Substitutions in a nanobody against a protein-tyrosine-phosphatase

The target is a protein-tyrosine-phosphatase from Actinomycetes: MSAPPYRISFVCLGNICRSPMAAVVMRSLVADAGLPVQVDSAGTGSWHIGGGANPPAVQALGRRGYDGSTHVARQFGPRDFADYDLVIGLDRHNVADLRRLAPDDEQAAKVVLLRDFDPDAPTEDRDVPDPYGGPDLDFDHALDLVTAACQGLLAQLPVHR

The starting nanobody, numbered sequentially like the target, is: EVQLVESGGGLVQPGRSLTLSCAASGFISIFAREGWYRQAPGKQRELVAAIIFRTTFYADSVKGRFTISRDNAKNSIYLQMNSLRPEDTALYYCARLERHIGRPAKFVWGQGTQVTVSS

The predicted pose of the binder on its target:
Amino acid sequence: MSAPPYRISFVCLGNICRSPMAAVVMRSLVADAGLPVQVDSAGTGSWHIGGGANPPAVQALGRRGYDGSTHVARQFGPRDFADYDLVIGLDRHNVADLRRLAPDDEQAAKVVLLRDFDPDAPTEDRDVPDPYGGPDLDFDHALDLVTAACQGLLAQLPVHR
Amino acid sequence: EVQLVESGGGLVQPGRSLTLSCAASGFISIFAREGWYRQAPGKQRELVAAIIFRTTFYADSVKGRFTISRDNAKNSIYLQMNSLRPEDTALYYCARLERHIGRPAKFVWGQGTQVTVSS
């Protein structure tokens, strides 16, 4: 019997733009680093359950060599917290919603803000803006922020001893 | 193994402040969750505040009054407790939840420092 892998879920509102992009990027980073880290994503809302990632998000990922086409949206529930070591919100509203959803303070304490891992992010604003309904430039911007924060997260994942 | 030592507890009047310190002997990963717990007589131990890297969490009962911080150079975390109330009276523990890739999570606890808030 092996110990469970390190488990991360990225969570935004709809699970069709920001959190799928973050999961795809982070999954690639941990795979390239050879780390046994499982990465998925979810949303705080239910509107898009079962659907794929928003086409502009898939296109933005594709421009960077990533494949976002297999994503299936899901909602994060209270029972999910036990399955993860970190639950990562894309903005402060995601973090607040997730902490409210958590069944107790121990599970709520797993909730972190993605851009807290970006060393270059400004202190007063560490949200990844929601690009939904916006132009391709908004998706590229969100993906830039996601990528920088995921690189910072990778650098700080727990190492042996 | 990391050892955690708390200090800064004492007897104070309601409305006053205290700062608790927790020194670690050993490596502290920024990514490991560190926090403060408390246990009042006859009650279960409860999480008060936690920090992972720069993200903080506070129990509802202490929000706005308590602040957790970390000084990596001193291998220490702190709990600033302002506007103390009699219900904050408890034995306060520093704790570190370690999770290494491929291993189960493990709590490391300090011995506790007593905080008593009374007239």
């Amino acid at each position: 019997m092996s110990a469970p892998p390190y488990r991360i879920s990225f969570v935004c509102l709809g699970n069709i733009c920001r959190s799928p992009m973050a999961a795809v990027v982070m999954r690639s980073l941990v795979a390239d680093a050879g780390l046994p880290v499982q990465v998925d994503s979810a949303g705080t809302g239910s509107w898009h359950i079962g659907g794929g990632a928003n086409p502009p998000a898939v296109q933005a990922l594709g421009r960077r060599g990533y494949d976002g086409s297999t994503h299936v949206a899901r909602q994060f529930g209270p029972r999910d917290f036990a399955d993860y070591d970190l639950v990562i919100g894309l903005d402060r509203h995601n973090v607040a919603d997730l902490r409210r959803l958590a069944p107790d303070d121990e599970q709520a304490a797993k909730v972190v803000l993605l851009r807290d891992f970006d060393p270059d992010a400004p202190t007063e604003d560490r949200d990844v803006p929601d690009p939904y309904g916006g132009p391709d430039l908004d998706f590229d911007h969100a993906l830039d922020l996601v990528t920088a924060a995921c690189q910072g997260l990778l650098a700080q994942l727990p190492v042996h001893r | 193994e990391v050892q955690l030592v708390e200090s800064g507890g004492g007897l104070v009047q309601p409305g006053r402040s205290l700062t608790l310190s927790c020194a670690a002997s050993g490596f502290i990963s920024i990514f490991a969750r560190e926090g403060w717990y408390r246990q009042a007589p006859g009650k279960q131990r409860e999480l008060v505040a936690a920090i992972i890297f720069r993200t903080t969490f506070y129990a509802d009962s202490v929000k706005g009054r308590f602040t957790i911080s970390r000084d990596n150079a001193k291998n220490s975390i702190y709990l600033q407790m302002n506007s103390l109330r009699p219900e904050d009276t408890a034995l306060y523990y520093c704790a570190r939840l370690e999770r290494h890739i491929g291993r189960p999570a493990k709590f490391v606890w300090g011995q506790g420092t007593q905080v008593t808030v009374s007239s």

All structures and binding effects described here are computed predictions, not measurements.

The first candidate changes binder arginine 99 to glutamate. This CDR3 arginine forms a salt bridge with target Asp85, lies against Tyr6 and hydrogen-bonds to the backbone of Pro4 and Pro5. Predicted affinity decreases sharply, so the starting design remains the current lead. No reliable binding pose emerges, probably because glutamate cannot donate those hydrogen bonds and would repel Asp85.

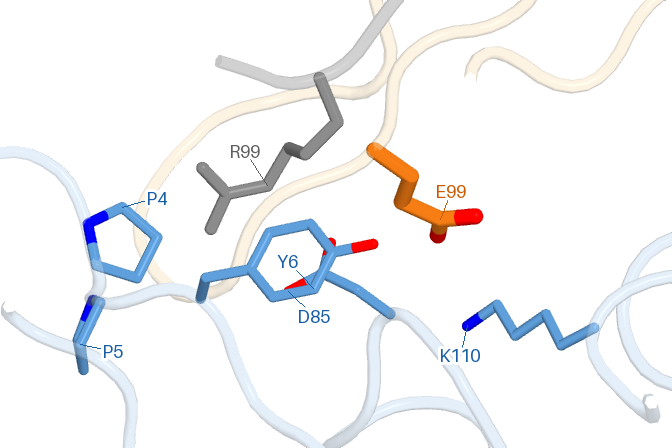
Arginine 99 (gray) to glutamate (orange), overlaid on the earlier pose, with target Pro4, Pro5, Tyr6 and Asp85 in blue. These views use one predicted model apiece and draw its polar contacts as dashes; the description keeps to bonds found in a majority of the models.

The next candidate changes isoleucine 52 to tyrosine in CDR2, where the isoleucine rests on target Val112. The modelled interaction gets much weaker, and the substitution is dropped. The nanobody cannot be placed with confidence, suggesting that the ring is too bulky here.

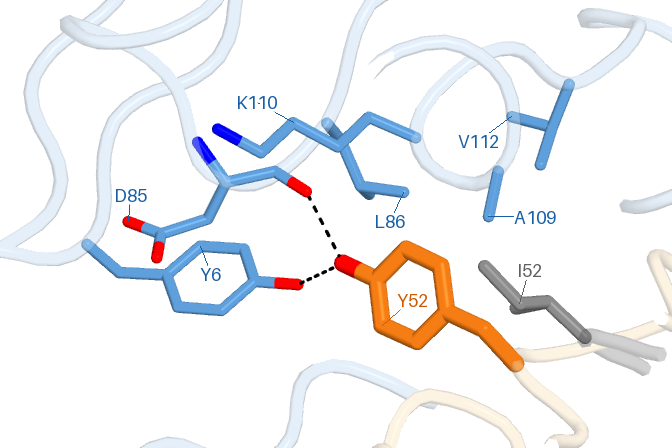
Isoleucine 52 to tyrosine, with target Leu86, Lys110 and Val112.

Changing phenylalanine 53 to leucine replaces a CDR2 ring that touches target Asp116, Phe117 and Gln156. This is predicted to diminish binding, so phenylalanine stays. Leucine reaches only Phe117 and seems too small to span the patch.

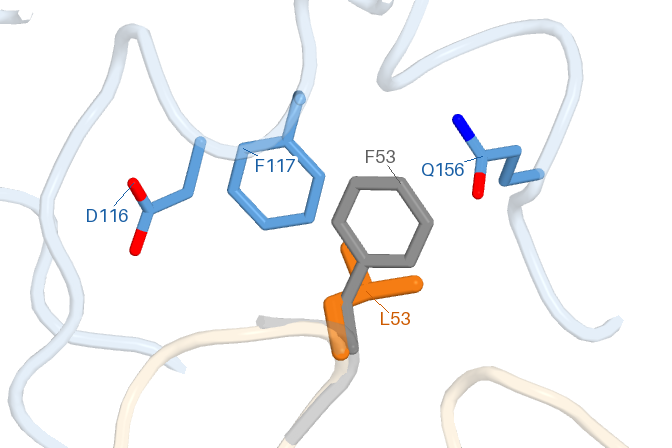
Phenylalanine 53 to leucine, with target Asp116, Phe117 and Gln156.

In CDR3, leucine 97 to lysine alters a residue with no consistent target contact. Predicted affinity increases, and this candidate becomes the current lead. The lysine only grazes target Lys110, while binder Ile101 gains contact with target Val37. The loop may settle differently, but the lysine's own contacts do not explain the gain.

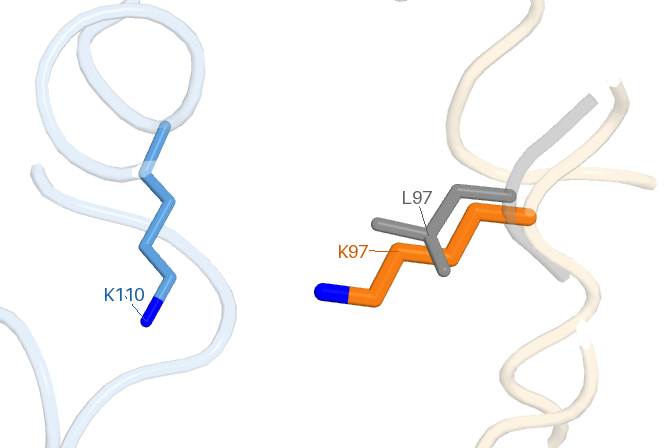
Leucine 97 to lysine, with target Lys110.

Isoleucine 30 to methionine in CDR1 comes paired with arginine 54 to tyrosine in CDR2. The isoleucine touches target Pro158; the arginine hydrogen-bonds to the backbone of target Asp116 and Asp118, near the like-charged Arg126. The modelled interaction gets weaker, and neither is kept. Methionine merely brushes target Gln156, tyrosine touches Asp116 without the hydrogen bonds, and binder Ile52 leaves target Val112. Either substitution could be responsible.

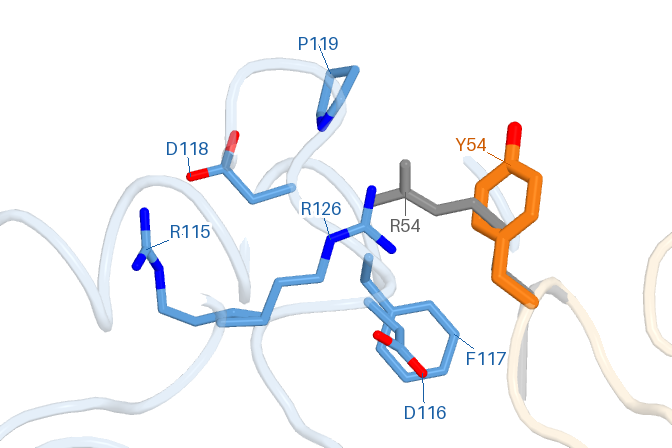
Arginine 54 to tyrosine, with target Asp116, Asp118 and Arg126.

Another candidate combines arginine 33 to tyrosine with threonine 55 to arginine. The CDR1 arginine forms a salt bridge with target Glu106 and touches Ala109, while the CDR2 threonine sits on target Val112 and hydrogen-bonds to Asp116. The pair is predicted to diminish binding greatly and is discarded. No dependable pose is found; the lost charge pair, crowding at position 55, or both may be the cause.

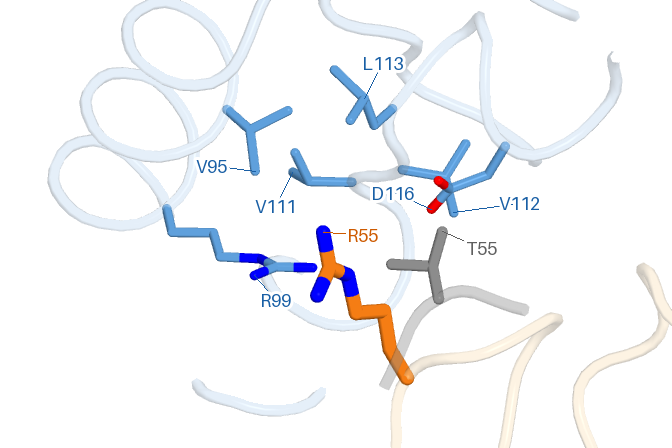
Threonine 55 to arginine, with target Val112, Leu113 and Asp116.

Threonine 56 to alanine trims a CDR2 residue whose backbone hydrogen-bonds to the target's Arg99. Predicted affinity decreases steeply, so threonine stays. Alanine makes no lasting contact, binder Phe53 loses target Gln156, and binder Arg54 loses its bonds to the target backbone, although binder Ser29 gains target Pro158. Since alanine has the same backbone atoms, the threonine side chain probably helps shape the loop.

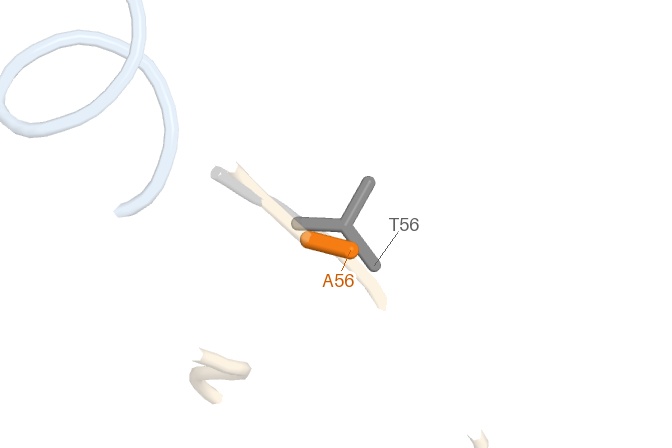
Threonine 56 to alanine, with the earlier binder overlaid on the new pose and no target residue near enough to draw.

Phenylalanine 107 to aspartate replaces a CDR3 ring that only skims target Glu106. Predicted binding is essentially unchanged, and the current lead stands. Aspartate has no stable contact, consistent with a peripheral position.

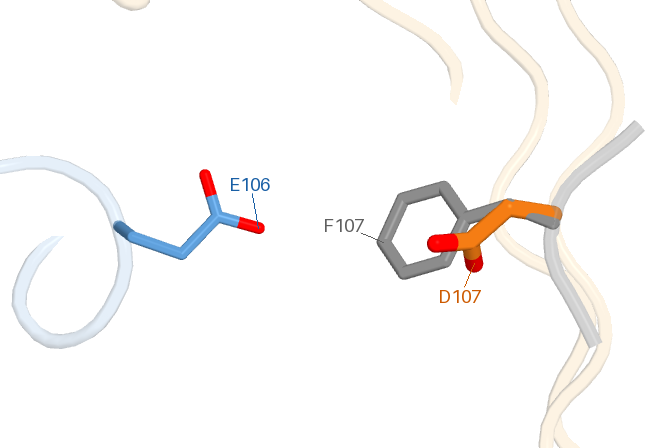
Phenylalanine 107 to aspartate, with target Glu106.

Also in CDR3, histidine 100 to phenylalanine changes a residue in glancing contact with target Pro158, Val159 and His160. The substitution is predicted to boost binding and joins Lys97 in the current lead. Phenylalanine settles against that same stretch, whose largely nonpolar surface likely suits a more hydrophobic ring.

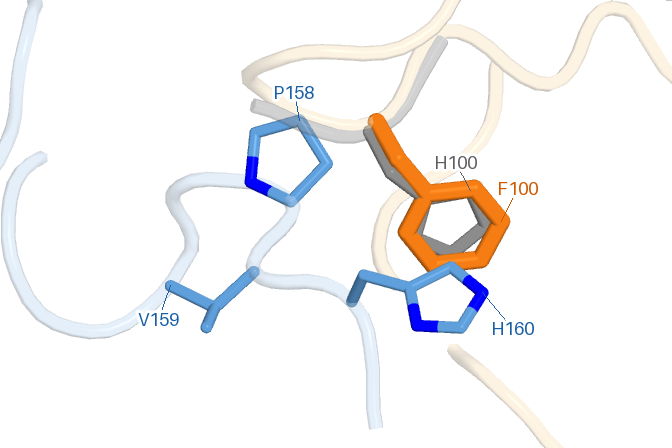
Histidine 100 to phenylalanine, with target Pro158, Val159 and His160.

Arginine 54 to glycine removes a side chain that lies on target Asp116 and hydrogen-bonds to the Asp118 backbone. The modelled interaction gets far weaker, so arginine is retained. Glycine has no steady partner, and binder Ile52 again loses target Val112. Arginine's contacts apparently outweigh any repulsion from target Arg126, and glycine may also loosen the loop.

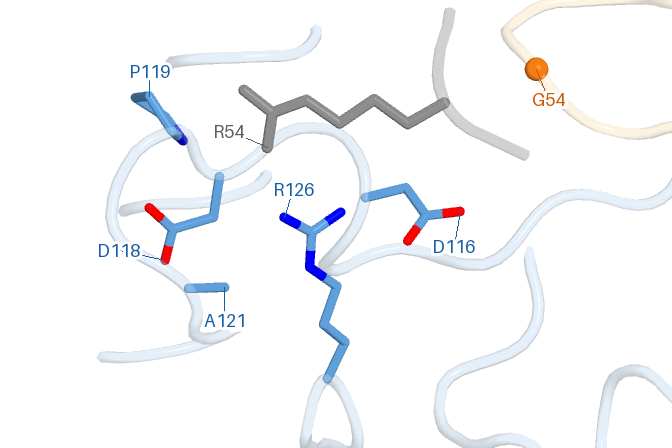
Arginine 54 to glycine, with target Asp116, Asp118 and Arg126.

Next comes arginine 33 to lysine. In the current lead, this arginine engages both the carboxylate and the backbone of target Glu106 and touches Ala109. A large decrease in predicted affinity rules the candidate out. It has no reliable pose, which suggests that charge alone is insufficient and that arginine's reach and forked hydrogen-bonding group matter.

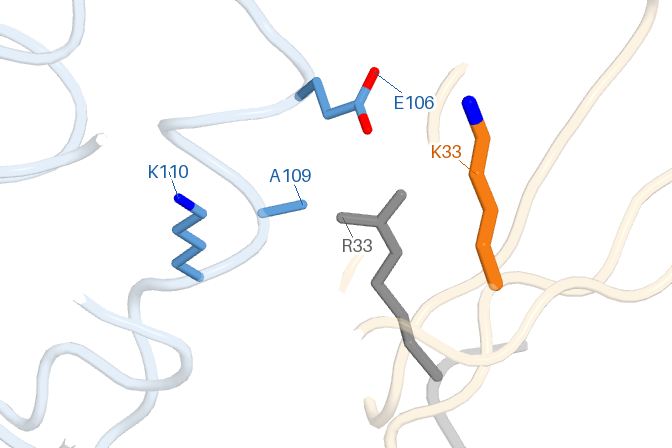
Arginine 33 to lysine, with target Glu106, Ala109 and Lys110.

A CDR1 candidate combines phenylalanine 27 to glutamate with phenylalanine 31 to leucine. In the current lead, these rings touch target Arg161 and Pro158, respectively. The modelled interaction gets much stronger, and both substitutions are carried forward. Glu27 hydrogen-bonds to target His160, and Leu31 nestles among target Phe117, Gln156, Leu157 and Pro158. Binder Ile52 and Arg99 gain packing against target Lys110 and Pro4, respectively, though binder Lys97 now lies near the like-charged Lys110 and binder Arg54 loses its bond to target Asp118. The new polar contact, a better hydrophobic fit, or both could explain the gain.

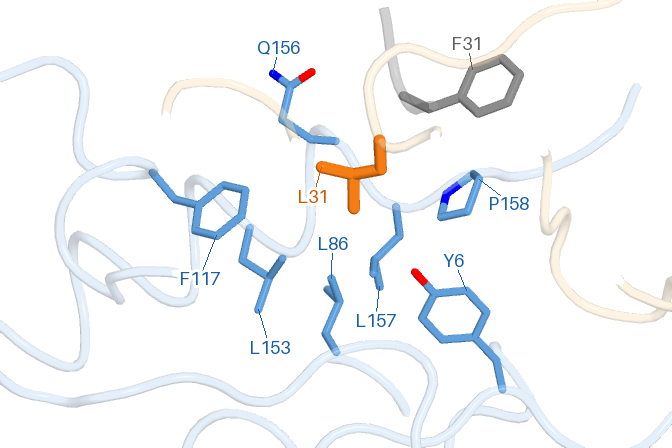
Phenylalanine 31 to leucine, with target Phe117, Gln156, Leu157 and Pro158.

Phenylalanine 100 to valine is paired with phenylalanine 107 to tryptophan. The first ring covers target Pro158, Val159 and His160, and the second grazes Glu106. Predicted affinity decreases, leaving the current lead in place. Valine misses Pro158, tryptophan still hardly reaches Glu106, and binder Ile52 loses target Lys110. Reduced coverage at position 100 is a plausible cause, though the pairing prevents a firm assignment.

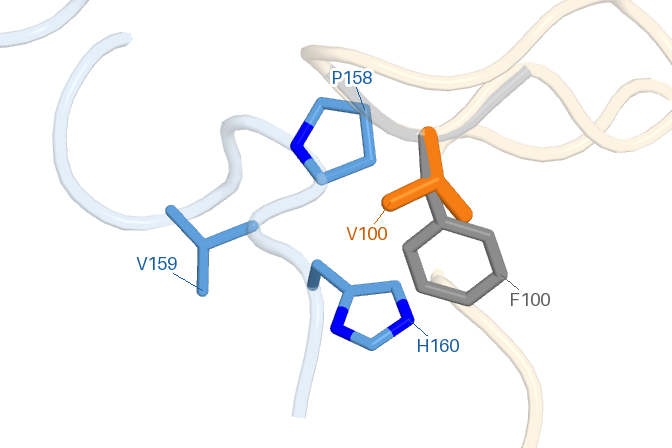
Phenylalanine 100 to valine, with target Pro158, Val159 and His160.

In CDR2, phenylalanine 57 to threonine replaces a ring lying against the target's helical residues Arg99, Asp105, Ala108 and Ala109. This is predicted to diminish binding severely and is not kept. Threonine only brushes Arg99 and Ala109, and binder Ile52, Phe53 and Thr55 also lose contacts, although CDR3 gains some. The ring probably anchors much of CDR2.

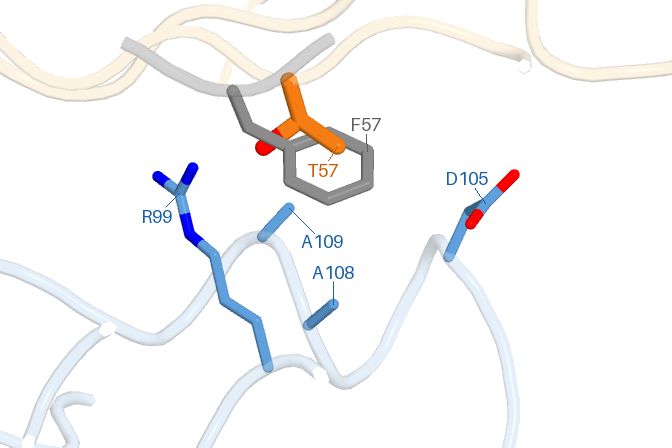
Phenylalanine 57 to threonine, with target Arg99, Asp105, Ala108 and Ala109.

Threonine 55 to leucine comes with isoleucine 101 to tryptophan. The threonine touches target Val112 and hydrogen-bonds to Asp116 and the Leu113 backbone. The CDR3 isoleucine fits among target Tyr6, Pro36, Val37 and Pro158, sharing a backbone hydrogen bond with Pro158. The modelled interaction gets much weaker, and both are dropped. No trustworthy pose results, perhaps because leucine lacks the hydroxyl, tryptophan overfills its site, or both.

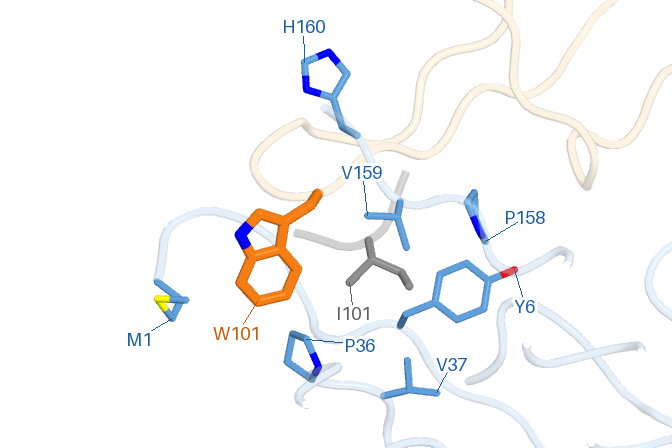
Isoleucine 101 to tryptophan, overlaid on the earlier pose, with target Tyr6, Pro36, Val37 and Pro158.

Phenylalanine 57 to tyrosine adds a hydroxyl to the ring facing target Arg99, Asp105, Ala108 and Ala109. Predicted affinity decreases, so phenylalanine stays. Tyrosine keeps the packing and adds a hydrogen bond to Asp105, so the contacts do not explain the loss. Stripping water from the hydroxyl may cost more than the bond returns.

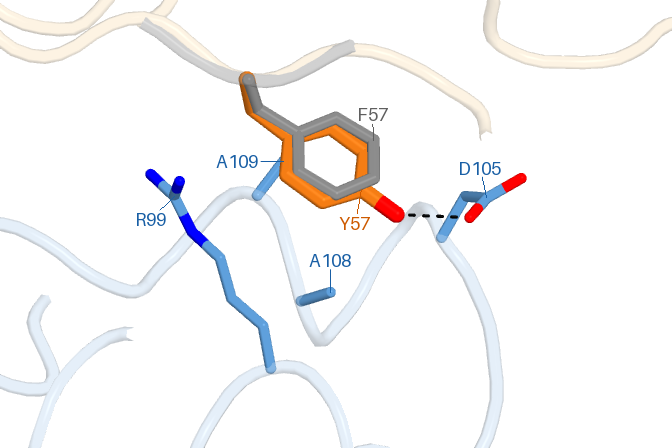
Phenylalanine 57 to tyrosine, with target Arg99, Asp105, Ala108 and Ala109.

Phenylalanine 100 to histidine puts the original residue in place of the ring on target Pro158, Val159 and His160. The modelled interaction gets weaker, and the current lead holds. Histidine keeps only His160, while binder Ile52 and Arg99 lose their packing against target Lys110 and Pro4. This again suggests that the site prefers a broad nonpolar ring.

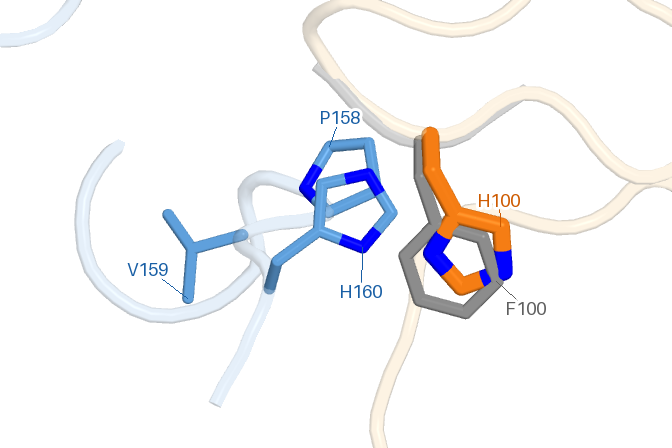
Phenylalanine 100 to histidine, with target Pro158, Val159 and His160.

The best design overall carries phenylalanine 27 to glutamate, phenylalanine 31 to leucine, leucine 97 to lysine and histidine 100 to phenylalanine. Its modelled interface is confident, and its predicted binding is far stronger than at the start.

Its sequence is: EVQLVESGGGLVQPGRSLTLSCAASGEISILAREGWYRQAPGKQRELVAAIIFRTTFYADSVKGRFTISRDNAKNSIYLQMNSLRPEDTALYYCARKERFIGRPAKFVWGQGTQVTVSS

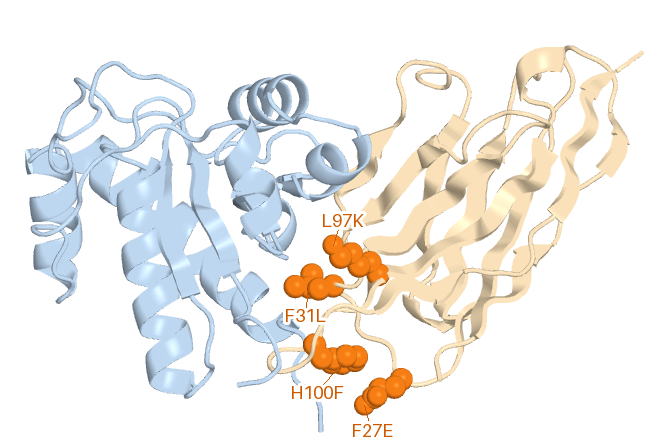
The final complex, with the target pale blue, the binder pale orange and the substituted side chains as orange spheres.

Against this target, the predictions favor arginines at binder positions 33, 54 and 99, facing target Glu106, Asp116 and Asp85, respectively, and bonding to nearby backbone. They favor phenylalanine at 53 against target Phe117, at 57 against the helical surface around Ala109, and at 100 along Pro158 to His160. Compact residues appear to suit the remaining core: binder Ile52 and Thr55 at target Val112, binder Thr56 supporting CDR2, and binder Ile101 near target Pro36. Binder Glu27 and Leu31 are favored as a pair and Lys97 for unclear reasons, while position 107 seems tolerant. The predictions argue against reversing the charge at 99, treating lysine as equivalent to arginine at 33, putting a bulky ring at 52, trimming 54 or 56, and making the three contact phenylalanines smaller or, at 57 and 100, more polar.